The target is a secreted protein/lipoprotein from Streptomyces, possibly just one domain of it.

Target sequence: MSADEAQARKAVIAAYQSMADEQAKAYAKSSLAGSDITKYATGKALRDVKDAVFVNMQNGIVVKGEPKVIAAEDDVTLDTTSKPQRASLQVCFDTNTWKPVDKKTGKSVAPPNQVKRYTITANLQQQRSRWLVTDEKADKEKTC

Starting minibinder: MSDFAEFARRIIKKHKGSSPEEIARAFAKKLKEILPPPPGREYMVKIAKKFIAALGKEKNKEFSREEKRKLVRIILRAYYDEEDQ

Modelled complex:
Amino acid sequence: MSADEAQARKAVIAAYQSMADEQAKAYAKSSLAGSDITKYATGKALRDVKDAVFVNMQNGIVVKGEPKVIAAEDDVTLDTTSKPQRASLQVCFDTNTWKPVDKKTGKSVAPPNQVKRYTITANLQQQRSRWLVTDEKADKEKTC
Amino acid sequence: MSDFAEFARRIIKKHKGSSPEEIARAFAKKLKEILPPPPGREYMVKIAKKFIAALGKEKNKEFSREEKRKLVRIILRAYYDEEDQ
């Protein structure tokens, strides 16, 4: 693996981590006000975050904490032949520290018996020297 | 108009010509895609009721109590992958 390739893989992981951080901030208040999410997400990935935030806002739900994102450089696949360049990333997404609560009472609203740690496959594109997540798909049957 | 109403309308318009039951199933599938972490059943009922109200408004239809109850049940079954009886 070349130094340039290793650096690209790290940048892809960092972009996904940054998107997850902005998602957690937005979910904590059920609002996109002041969010930097558009720096790290576009397309379906961005639309899905917006929709989820609006559903939670309308129902008085906020989400405390943040998910843990676990990925290695070997989990990145680069496609340098496409223009713009593309990547895919397989992460282990751990929601054990990411808990939905009723905004007014602080009581947990999480369902019982849910899978909390699972594989997500994310797709990214490089736009103006930044990697953006375009879409992602969870596979809750692939626990990690 | 609220962003939830816009979200709901997008689903309803994508499924014009579909029955209220089919539209309710489509709503549940979309929610499964976007709500990690998912809320518990009590809050899913609240979300379902808001969608049904938006559906009634968009279709200019007042659903009966029994129709609303049936649609809530359909949304919950589709969201939680429960088998039809």
């Amino acid at each position: 693996m070349s130094a340039d390739e290793a650096q690209a893989r790290k940048a892809v992981i960092a972009a996904y981590q940054s998107m997850a951080d902005e998602q957690a901030k937005a979910y904590a208040k059920s609002s996109l006000a002041g969010s930097d999410i558009t720096k790290y997400a576009t397309g379906k990935a961005l639309r899905d975050v917006k929709d989820a935030v609006f559903v939670n806002m309308q129902n008085g739900i906020v989400v405390k904490g943040e998910p843990k994102v676990i990925a290695a450089e070997d989990d990145v696949t680069l496609d340098t032949t496409s223009k713009p360049q593309r990547a895919s990333l397989q992460v282990c997404f751990d929601t054990n520290t990411w808990k939905p609560v009723d905004k007014k009472t602080g009581k947990s609203v999480a369902p019982p018996n849910q899978v909390k740690r699972y594989t997500i496959t994310a797709n990214l594109q490089q736009q103006r020297s930044r990697w953006l997540v375009t879409d992602e798909k969870a596979d809750k049957e692939k626990t990690c | 108009m609220s962003d939830f109403a816009e979200f709901a309308r997008r689903i309803i318009k994508k499924h014009k010509g579909s029955s209220p039951e089919e539209i309710a199933r489509a709503f549940a599938k979309k929610l499964k895609e976007i709500l990690p972490p998912p809320p518990g059943r009590e809050y899913m009922v609240k979300i379902a009721k808001k969608f049904i109200a938006a559906l009634g408004k968009e279709k200019n239809k007042e659903f009966s109590r029994e129709e609303k109850r049936k649609l809530v049940r359909i949304i919950l079954r589709a969201y939680y992958d429960e088998e039809d009886q």

Every structure and every verdict on binding below comes from computation, and none has been measured.

## Round 1: K30N

Lys30, in the binder's second helix, forms a salt bridge with the target's Asp48. What happens when a neutral asparagine takes its place?

Prediction: The design ranks lower, and the starting sequence remains the running best. The variant yields no reliable bound arrangement, so its contacts can't be read. Losing the positive partner for Asp48 is a plausible cause.

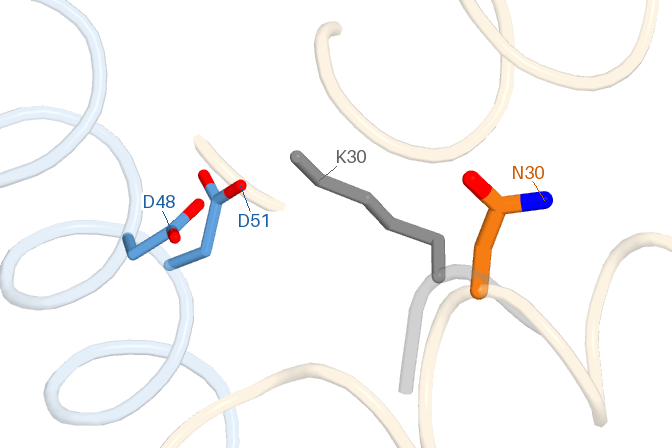
K30N near the target's Asp48 and Asp51, with the old side chain in gray, the new one in orange and target residues in blue. Here and below, any dashes link polar atoms that lie close in one sampled model; the text follows the consensus of the predictions, so the two can differ.

## Round 2: K16N

The binder's Lys16 sits in a loop and makes no lasting contact with the target. Does the same substitution matter here?

Prediction: The ranking is about level, and the mutation is not kept. Asn16 also stays clear of the target, which probably explains the indifference. The binder's Phe4 loses contact with the target's Gln58 at no evident cost.

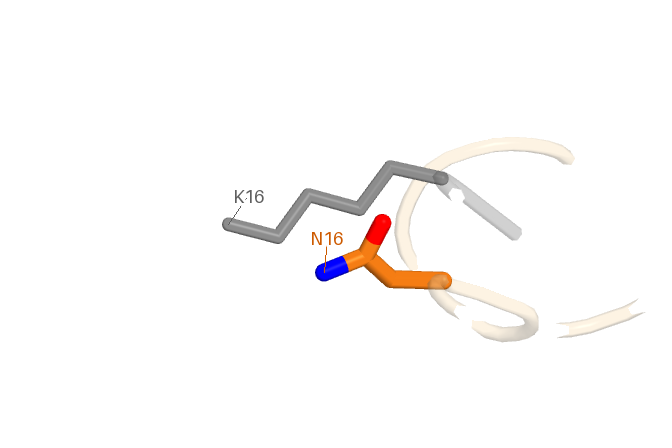
K16N, with no target residue near enough to be drawn.

## Round 3: P37L

Pro37, in the loop between the binder's second and third helices, rests against the target's Val63, Trp98 and Pro100. How does leucine fare there?

Prediction: Computed binding goes up sharply, and this becomes the running best. Leu37 keeps all three partners and adds Thr95. Next door, the binder's Pro36 now packs against the target's Tyr27 and makes a backbone hydrogen bond to Tyr118. Leucine probably fills this largely hydrophobic patch more fully, and its freer backbone may help the loop settle.

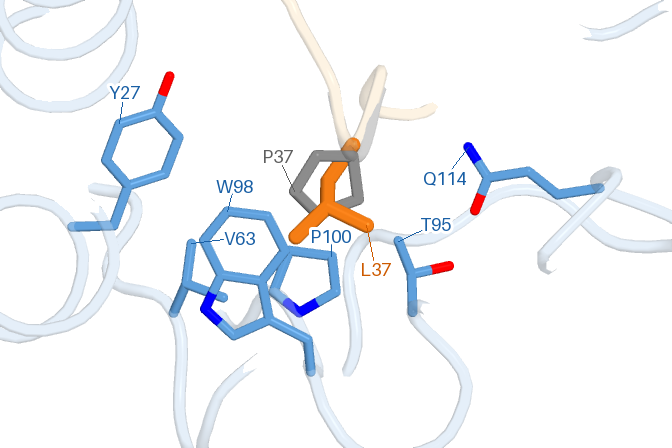
P37L among the target's Tyr27, Val63, Thr95, Trp98, Pro100 and Gln114.

## Round 4: Y43F

Tyr43, in the binder's third helix, lies against the target's Asn59, Ile61, Asp102 and Val109 and hydrogen bonds to Asp102. What does removing its hydroxyl do?

Prediction: The design ranks far worse and is set aside. Phe43 retains the hydrophobic partners Ile61 and Val109 but loses both polar ones. Since only the hydroxyl differs, its bond to Asp102 looks like an important anchor.

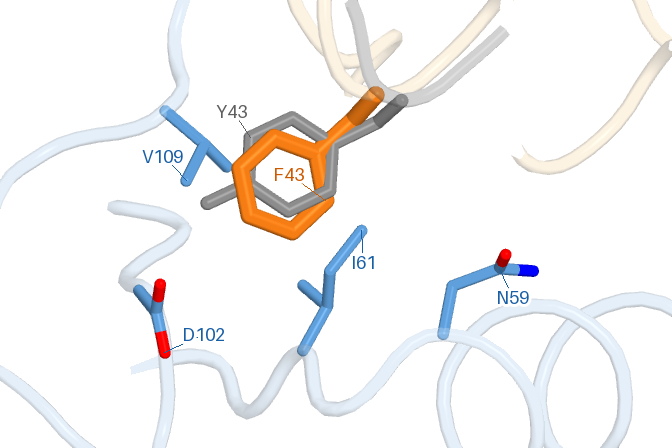
Y43F with the target's Asn59, Ile61, Asp102 and Val109.

## Round 5: L31P

Leu31, in the binder's second helix, packs against the target's Val55. What is the effect of proline here?

Prediction: Computed binding drops steeply, so Leu31 stays. Pro31 has no stable contact with the target. The binder's Phe4 and Phe7 also come off Val55, with Phe4 trading Gln58 for Phe54. Proline lacks leucine's reach and a backbone NH for helical hydrogen bonding, so it probably unsettles the whole hydrophobic cluster.

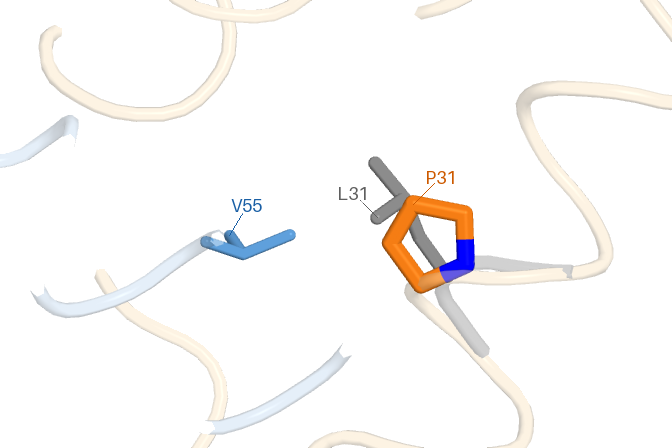
L31P beside the target's Val55.

## Round 6: R10H

Arg10, in the binder's first helix, forms a salt bridge with the target's Asp51 and lies against Arg47 despite their like charges. How does histidine compare?

Prediction: It ranks worse, leaving the running best unchanged. His10 holds on to neither target residue. Shorter and mostly uncharged at neutral pH, it likely cannot replace the salt bridge, which seems worth more than any relief from repulsion.

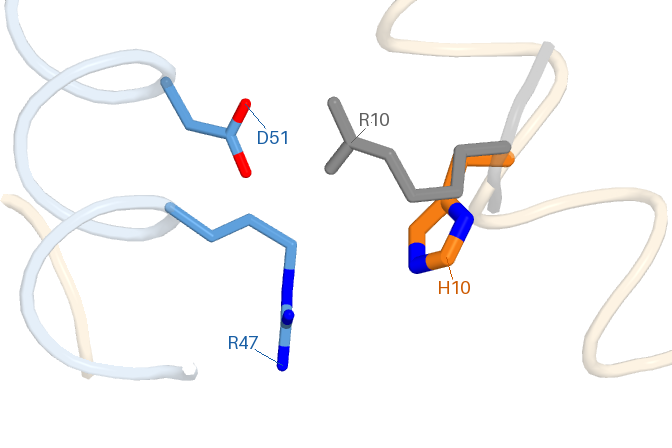
R10H with the target's Arg47 and Asp51.

## Round 7: Y43T

The binder's Tyr43 uses its ring and hydroxyl to engage the target's Asn59, Ile61, Asp102 and Val109. What about threonine, which has a hydroxyl on a much smaller side chain?

Prediction: This version is predicted to bind far worse and is dropped. Thr43 only grazes Ile61 and Val109, and a new hydrogen bond from the binder's Lys50 to the target's Asn59 does not compensate. The hydroxyl apparently needs tyrosine's length to reach Asp102.

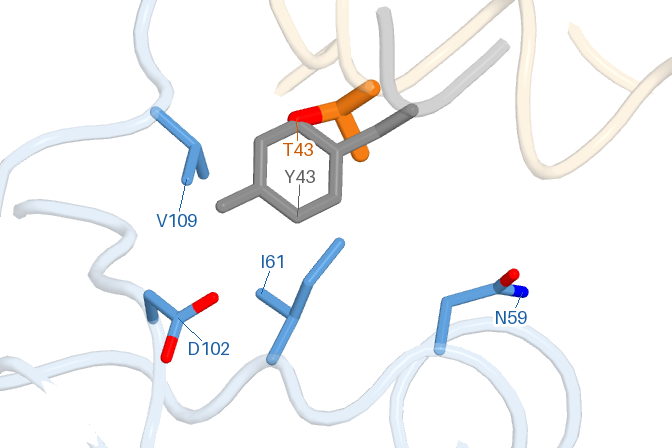
Y43T with the target's Asn59, Ile61, Asp102 and Val109.

## Round 8: K46Q

Lys46, in the binder's third helix, just brushes the target's Asn59. Does an uncharged glutamine make a difference?

Prediction: The design ranks higher and takes over as the running best, carrying P37L/K46Q. Gln46 also only brushes Asn59. The binder's Pro39 gains contact with the target's Val109, while Pro36 loses its backbone bond to the target's Tyr118. These shifts don't clearly explain the gain.

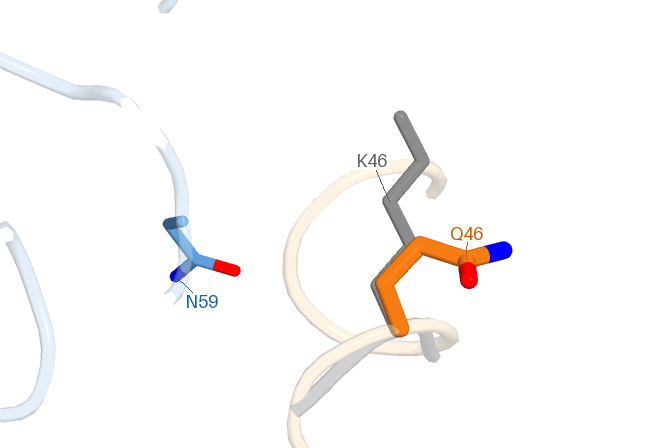
K46Q next to the target's Asn59.

## Round 9: L31F

The binder's Leu31 shares the target's Val55 with several hydrophobic neighbors. How does a larger, aromatic side chain do in this company?

Prediction: The ranking falls a long way, and the mutation is discarded. Phe31 still touches Val55, but the binder's Phe7 and Leu35 no longer do, and Phe4 leaves the target's Gln58. The ring probably crowds its neighbors out. Together with the proline result, this suggests that the cluster depends on leucine's size and shape.

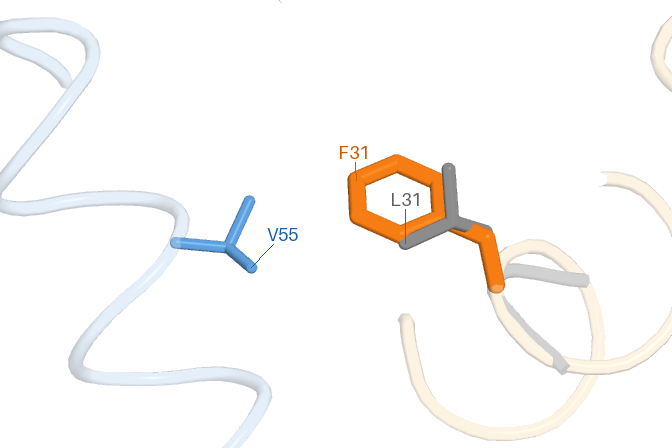
L31F beside the target's Val55.

## Round 10: I34E

Ile34, at the end of the binder's second helix, packs against the target's Asp48, Asp51 and Ala52. What happens with glutamate in this spot?

Prediction: Computed binding goes down heavily, so Ile34 is retained. Glu34 loses Ala52 and puts a negative charge beside both aspartates, a likely source of repulsion. Other losses include the salt bridge from the binder's Glu33 to the target's Lys44 and the backbone bond from the binder's Pro38 to the target's Gln114.

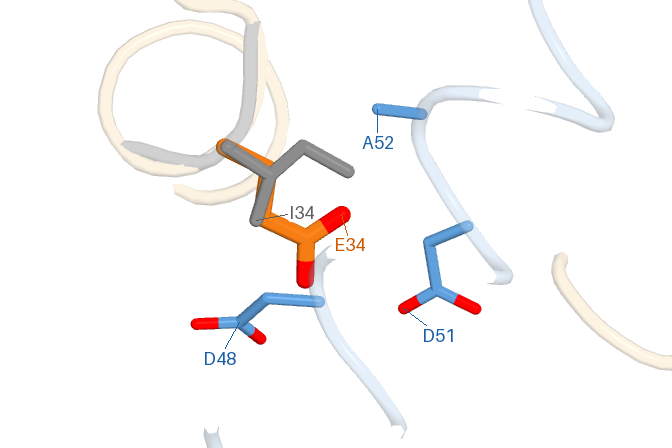
I34E with the target's Asp48, Asp51 and Ala52.

## Round 11: Y43L

The binder's Tyr43 combines packing on the target's Asn59, Ile61 and Val109 with a hydrogen bond to Asp102. How does leucine perform in that role?

Prediction: It ranks far lower and is not carried forward. Leu43 keeps the three packing partners but misses Asp102, and contacts shift along the preceding binder loop. Phenylalanine, threonine and leucine all lose Asp102, which strengthens the case that this bond matters.

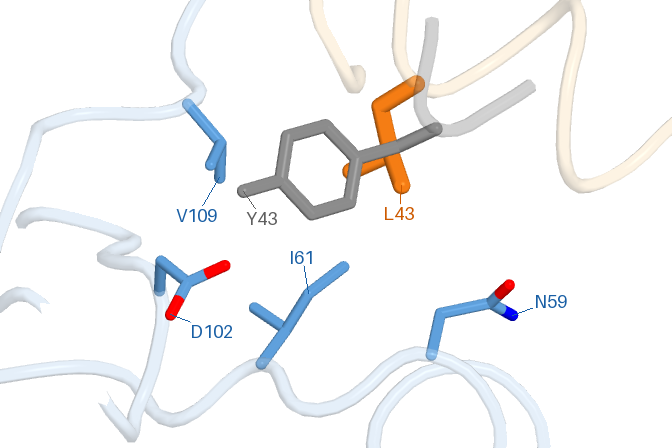
Y43L with the target's Asn59, Ile61, Asp102 and Val109.

## Round 12: F4Y

Phe4, near the start of the binder's first helix, rests on the target's Val55 and Gln58. What does adding a hydroxyl do here?

Prediction: The design is predicted to bind worse, and Phe4 stays. Tyr4 keeps Gln58, meets Phe54 and hydrogen bonds to the target's Asn59, but it leaves Val55. The binder's Tyr43 also loses contact with Asn59. The new bond seems not to repay the packing it displaces.

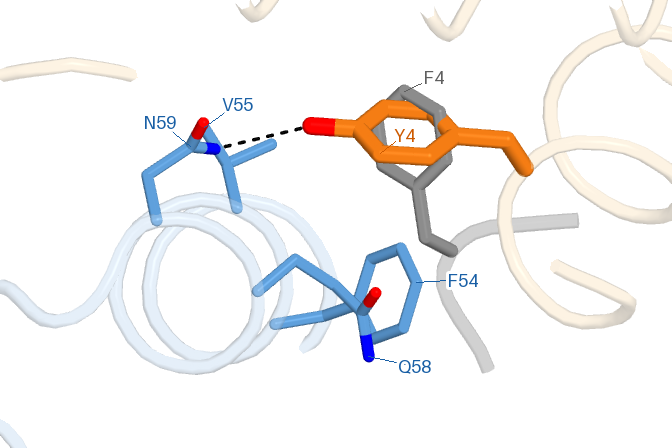
F4Y among the target's Phe54, Val55, Gln58 and Asn59.

## Round 13: I34V

The binder's Ile34 spans the target's Asp48, Asp51 and Ala52. Does it matter if the side chain stays hydrophobic but becomes one carbon smaller?

Prediction: The design ranks much worse, and the running best stands. Val34 reaches only Asp48. Among other shifts, the binder's Phe7 and Glu33 lose the target's Val55 and Lys44, respectively. Both valine and glutamate give up Ala52, suggesting that a close nonpolar fit matters here as well as charge.

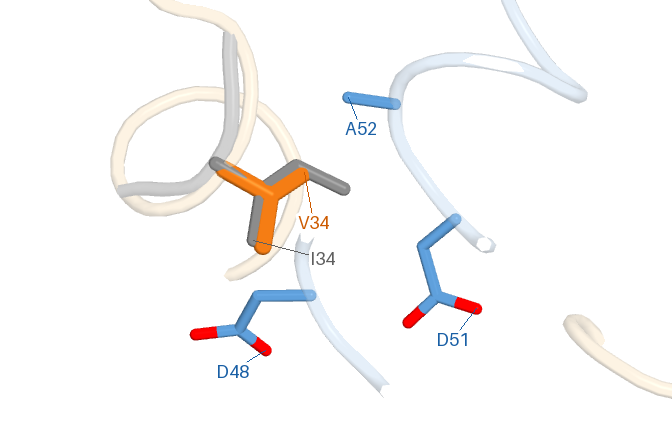
I34V with the target's Asp48, Asp51 and Ala52.

## Round 14: E33P

Glu33, in the binder's second helix, forms a salt bridge with the target's Lys44 while sitting near the like-charged Asp48. How does proline change things?

Prediction: Computed binding falls sharply, and the mutation is left behind. Pro33 makes no lasting target contact, and the binder's Ile34 slips off the target's Ala52. Proline may distort the end of the helix, though this round cannot separate that effect from the lost salt bridge.

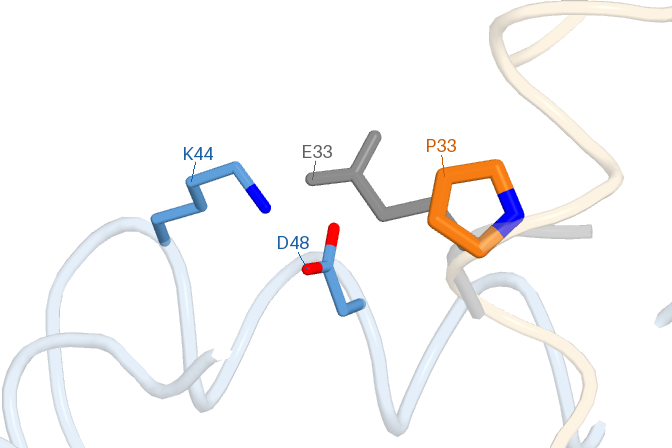
E33P with the target's Lys44 and Asp48.

## Round 15: L37W

The binder's Leu37 nestles against the target's Val63, Thr95, Trp98 and Pro100. What does the much larger tryptophan do on this patch?

Prediction: It ranks far below the running best, which keeps Leu37. Trp37 holds Val63 and Pro100 but loses Thr95 and Trp98. It touches the target's Gln114 instead, while the binder's Pro38 loses both its packing and its backbone bond there. The ring is probably too bulky to sit where leucine does.

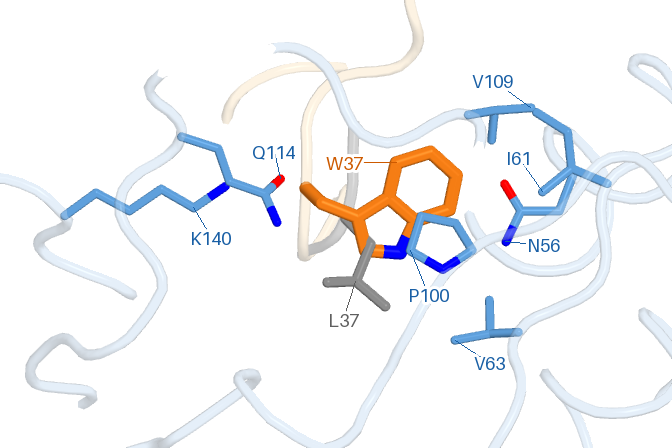
L37W among the target's Asn56, Ile61, Val63, Pro100, Val109, Gln114 and Lys140.

## Round 16: D3G

Asp3, at the start of the binder's first helix, lies against the target's Phe54. What follows from removing its side chain?

Prediction: The design ranks better, making D3G/P37L/K46Q the running best. Gly3 hardly meets Phe54, while the binder's Ile47 picks up the target's Asn59. That contact also appeared in several lower-ranked variants, so it is a weak explanation. Taking a charge away from a hydrophobic ring may help, but the cause is uncertain.

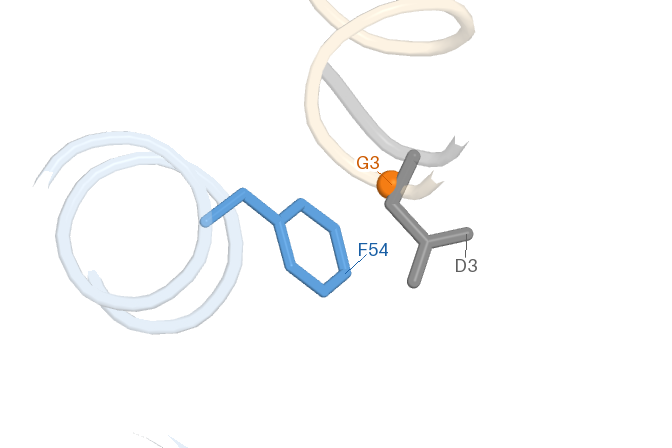
D3G beside the target's Phe54.

## Round 17: I47M

Ile47, in the binder's third helix, packs against the target's Val55, Gln58 and Asn59. How does the unbranched methionine compare?

Prediction: Computed binding goes down, so Ile47 remains. Met47 touches the same three residues, and the binder's Lys50 gains a hydrogen bond to the backbone of the target's Gln58. The contacts don't account for the decline, though a more flexible side chain may cost more to hold in place.

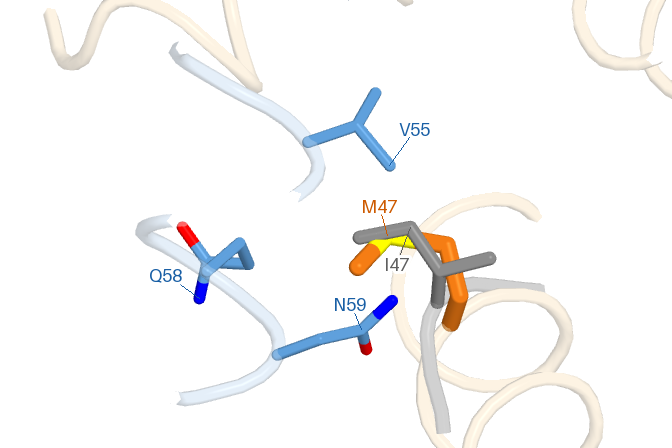
I47M with the target's Val55, Gln58 and Asn59.

## Round 18: E33D

In the current running best, the binder's Glu33 makes only glancing contact with the target's Lys44. What happens with aspartate, which has the same charge on a shorter side chain?

Prediction: The ranking is essentially unchanged, and Glu33 is kept. Asp33 forms salt bridges with the target's Lys44 and Lys137 but also sits near Asp48, so attraction and repulsion may cancel. Since extra salt bridges add so little, proline's penalty here may have come mostly from the backbone.

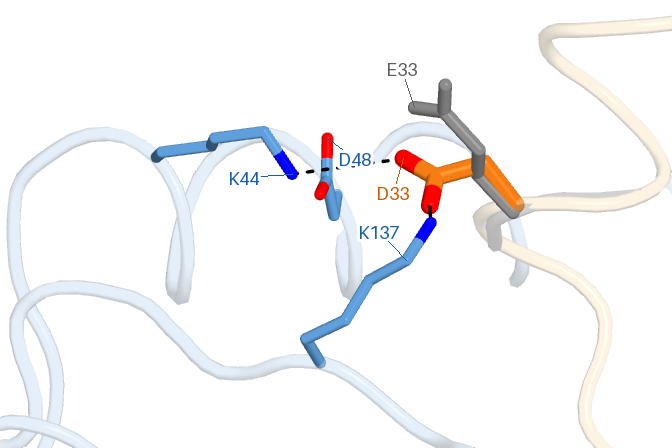
E33D with the target's Lys44, Asp48 and Lys137.

## The overall best design

The best design carries D3G/P37L/K46Q and ranks far higher than the start, with P37L supplying the one large step. Its interface is modelled with confidence, and in this model the binder's Gln46 hydrogen bonds to the target's Asn59.

Final sequence: MSGFAEFARRIIKKHKGSSPEEIARAFAKKLKEILPLPPGREYMVQIAKKFIAALGKEKNKEFSREEKRKLVRIILRAYYDEEDQ

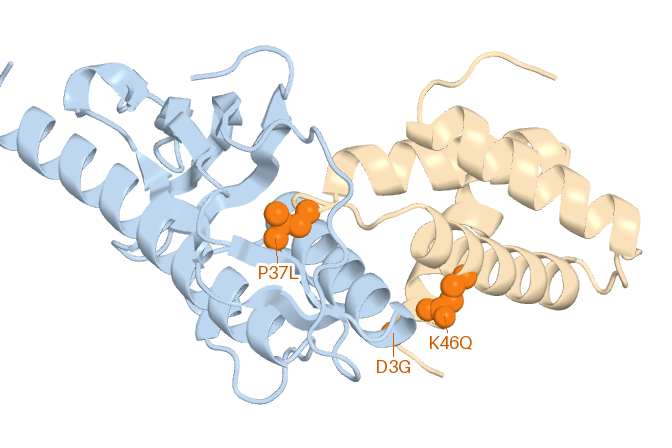
The final complex, with the target in pale blue, the binder in pale orange and the side chains that differ from the start as orange spheres.

## What the target wants

The predictions favor closely fitted hydrophobic side chains. Around the target's Val55, that means Phe4, Leu31 and Ile47 on the binder, joined by the untested Phe7 and Leu35. Binder position 34 favors isoleucine, which reaches the target's Ala52, and position 37 favors leucine against the target's Val63, Thr95, Trp98 and Pro100.

The favored polar anchors are the binder's Tyr43, bonded to the target's Asp102, and the positive Lys30 and Arg10, paired with the target's Asp48 and Asp51. Glutamine at binder position 46 and glycine at 3 also help, for less clear reasons, while 16 and 33 tolerate asparagine and aspartate, respectively.

On the binder, the predictions argue against proline at 31 or 33, aromatic bulk at 31 or 37, a negative or smaller side chain at 34, and gaining a hydrogen bond at 4 at the expense of hydrophobic packing.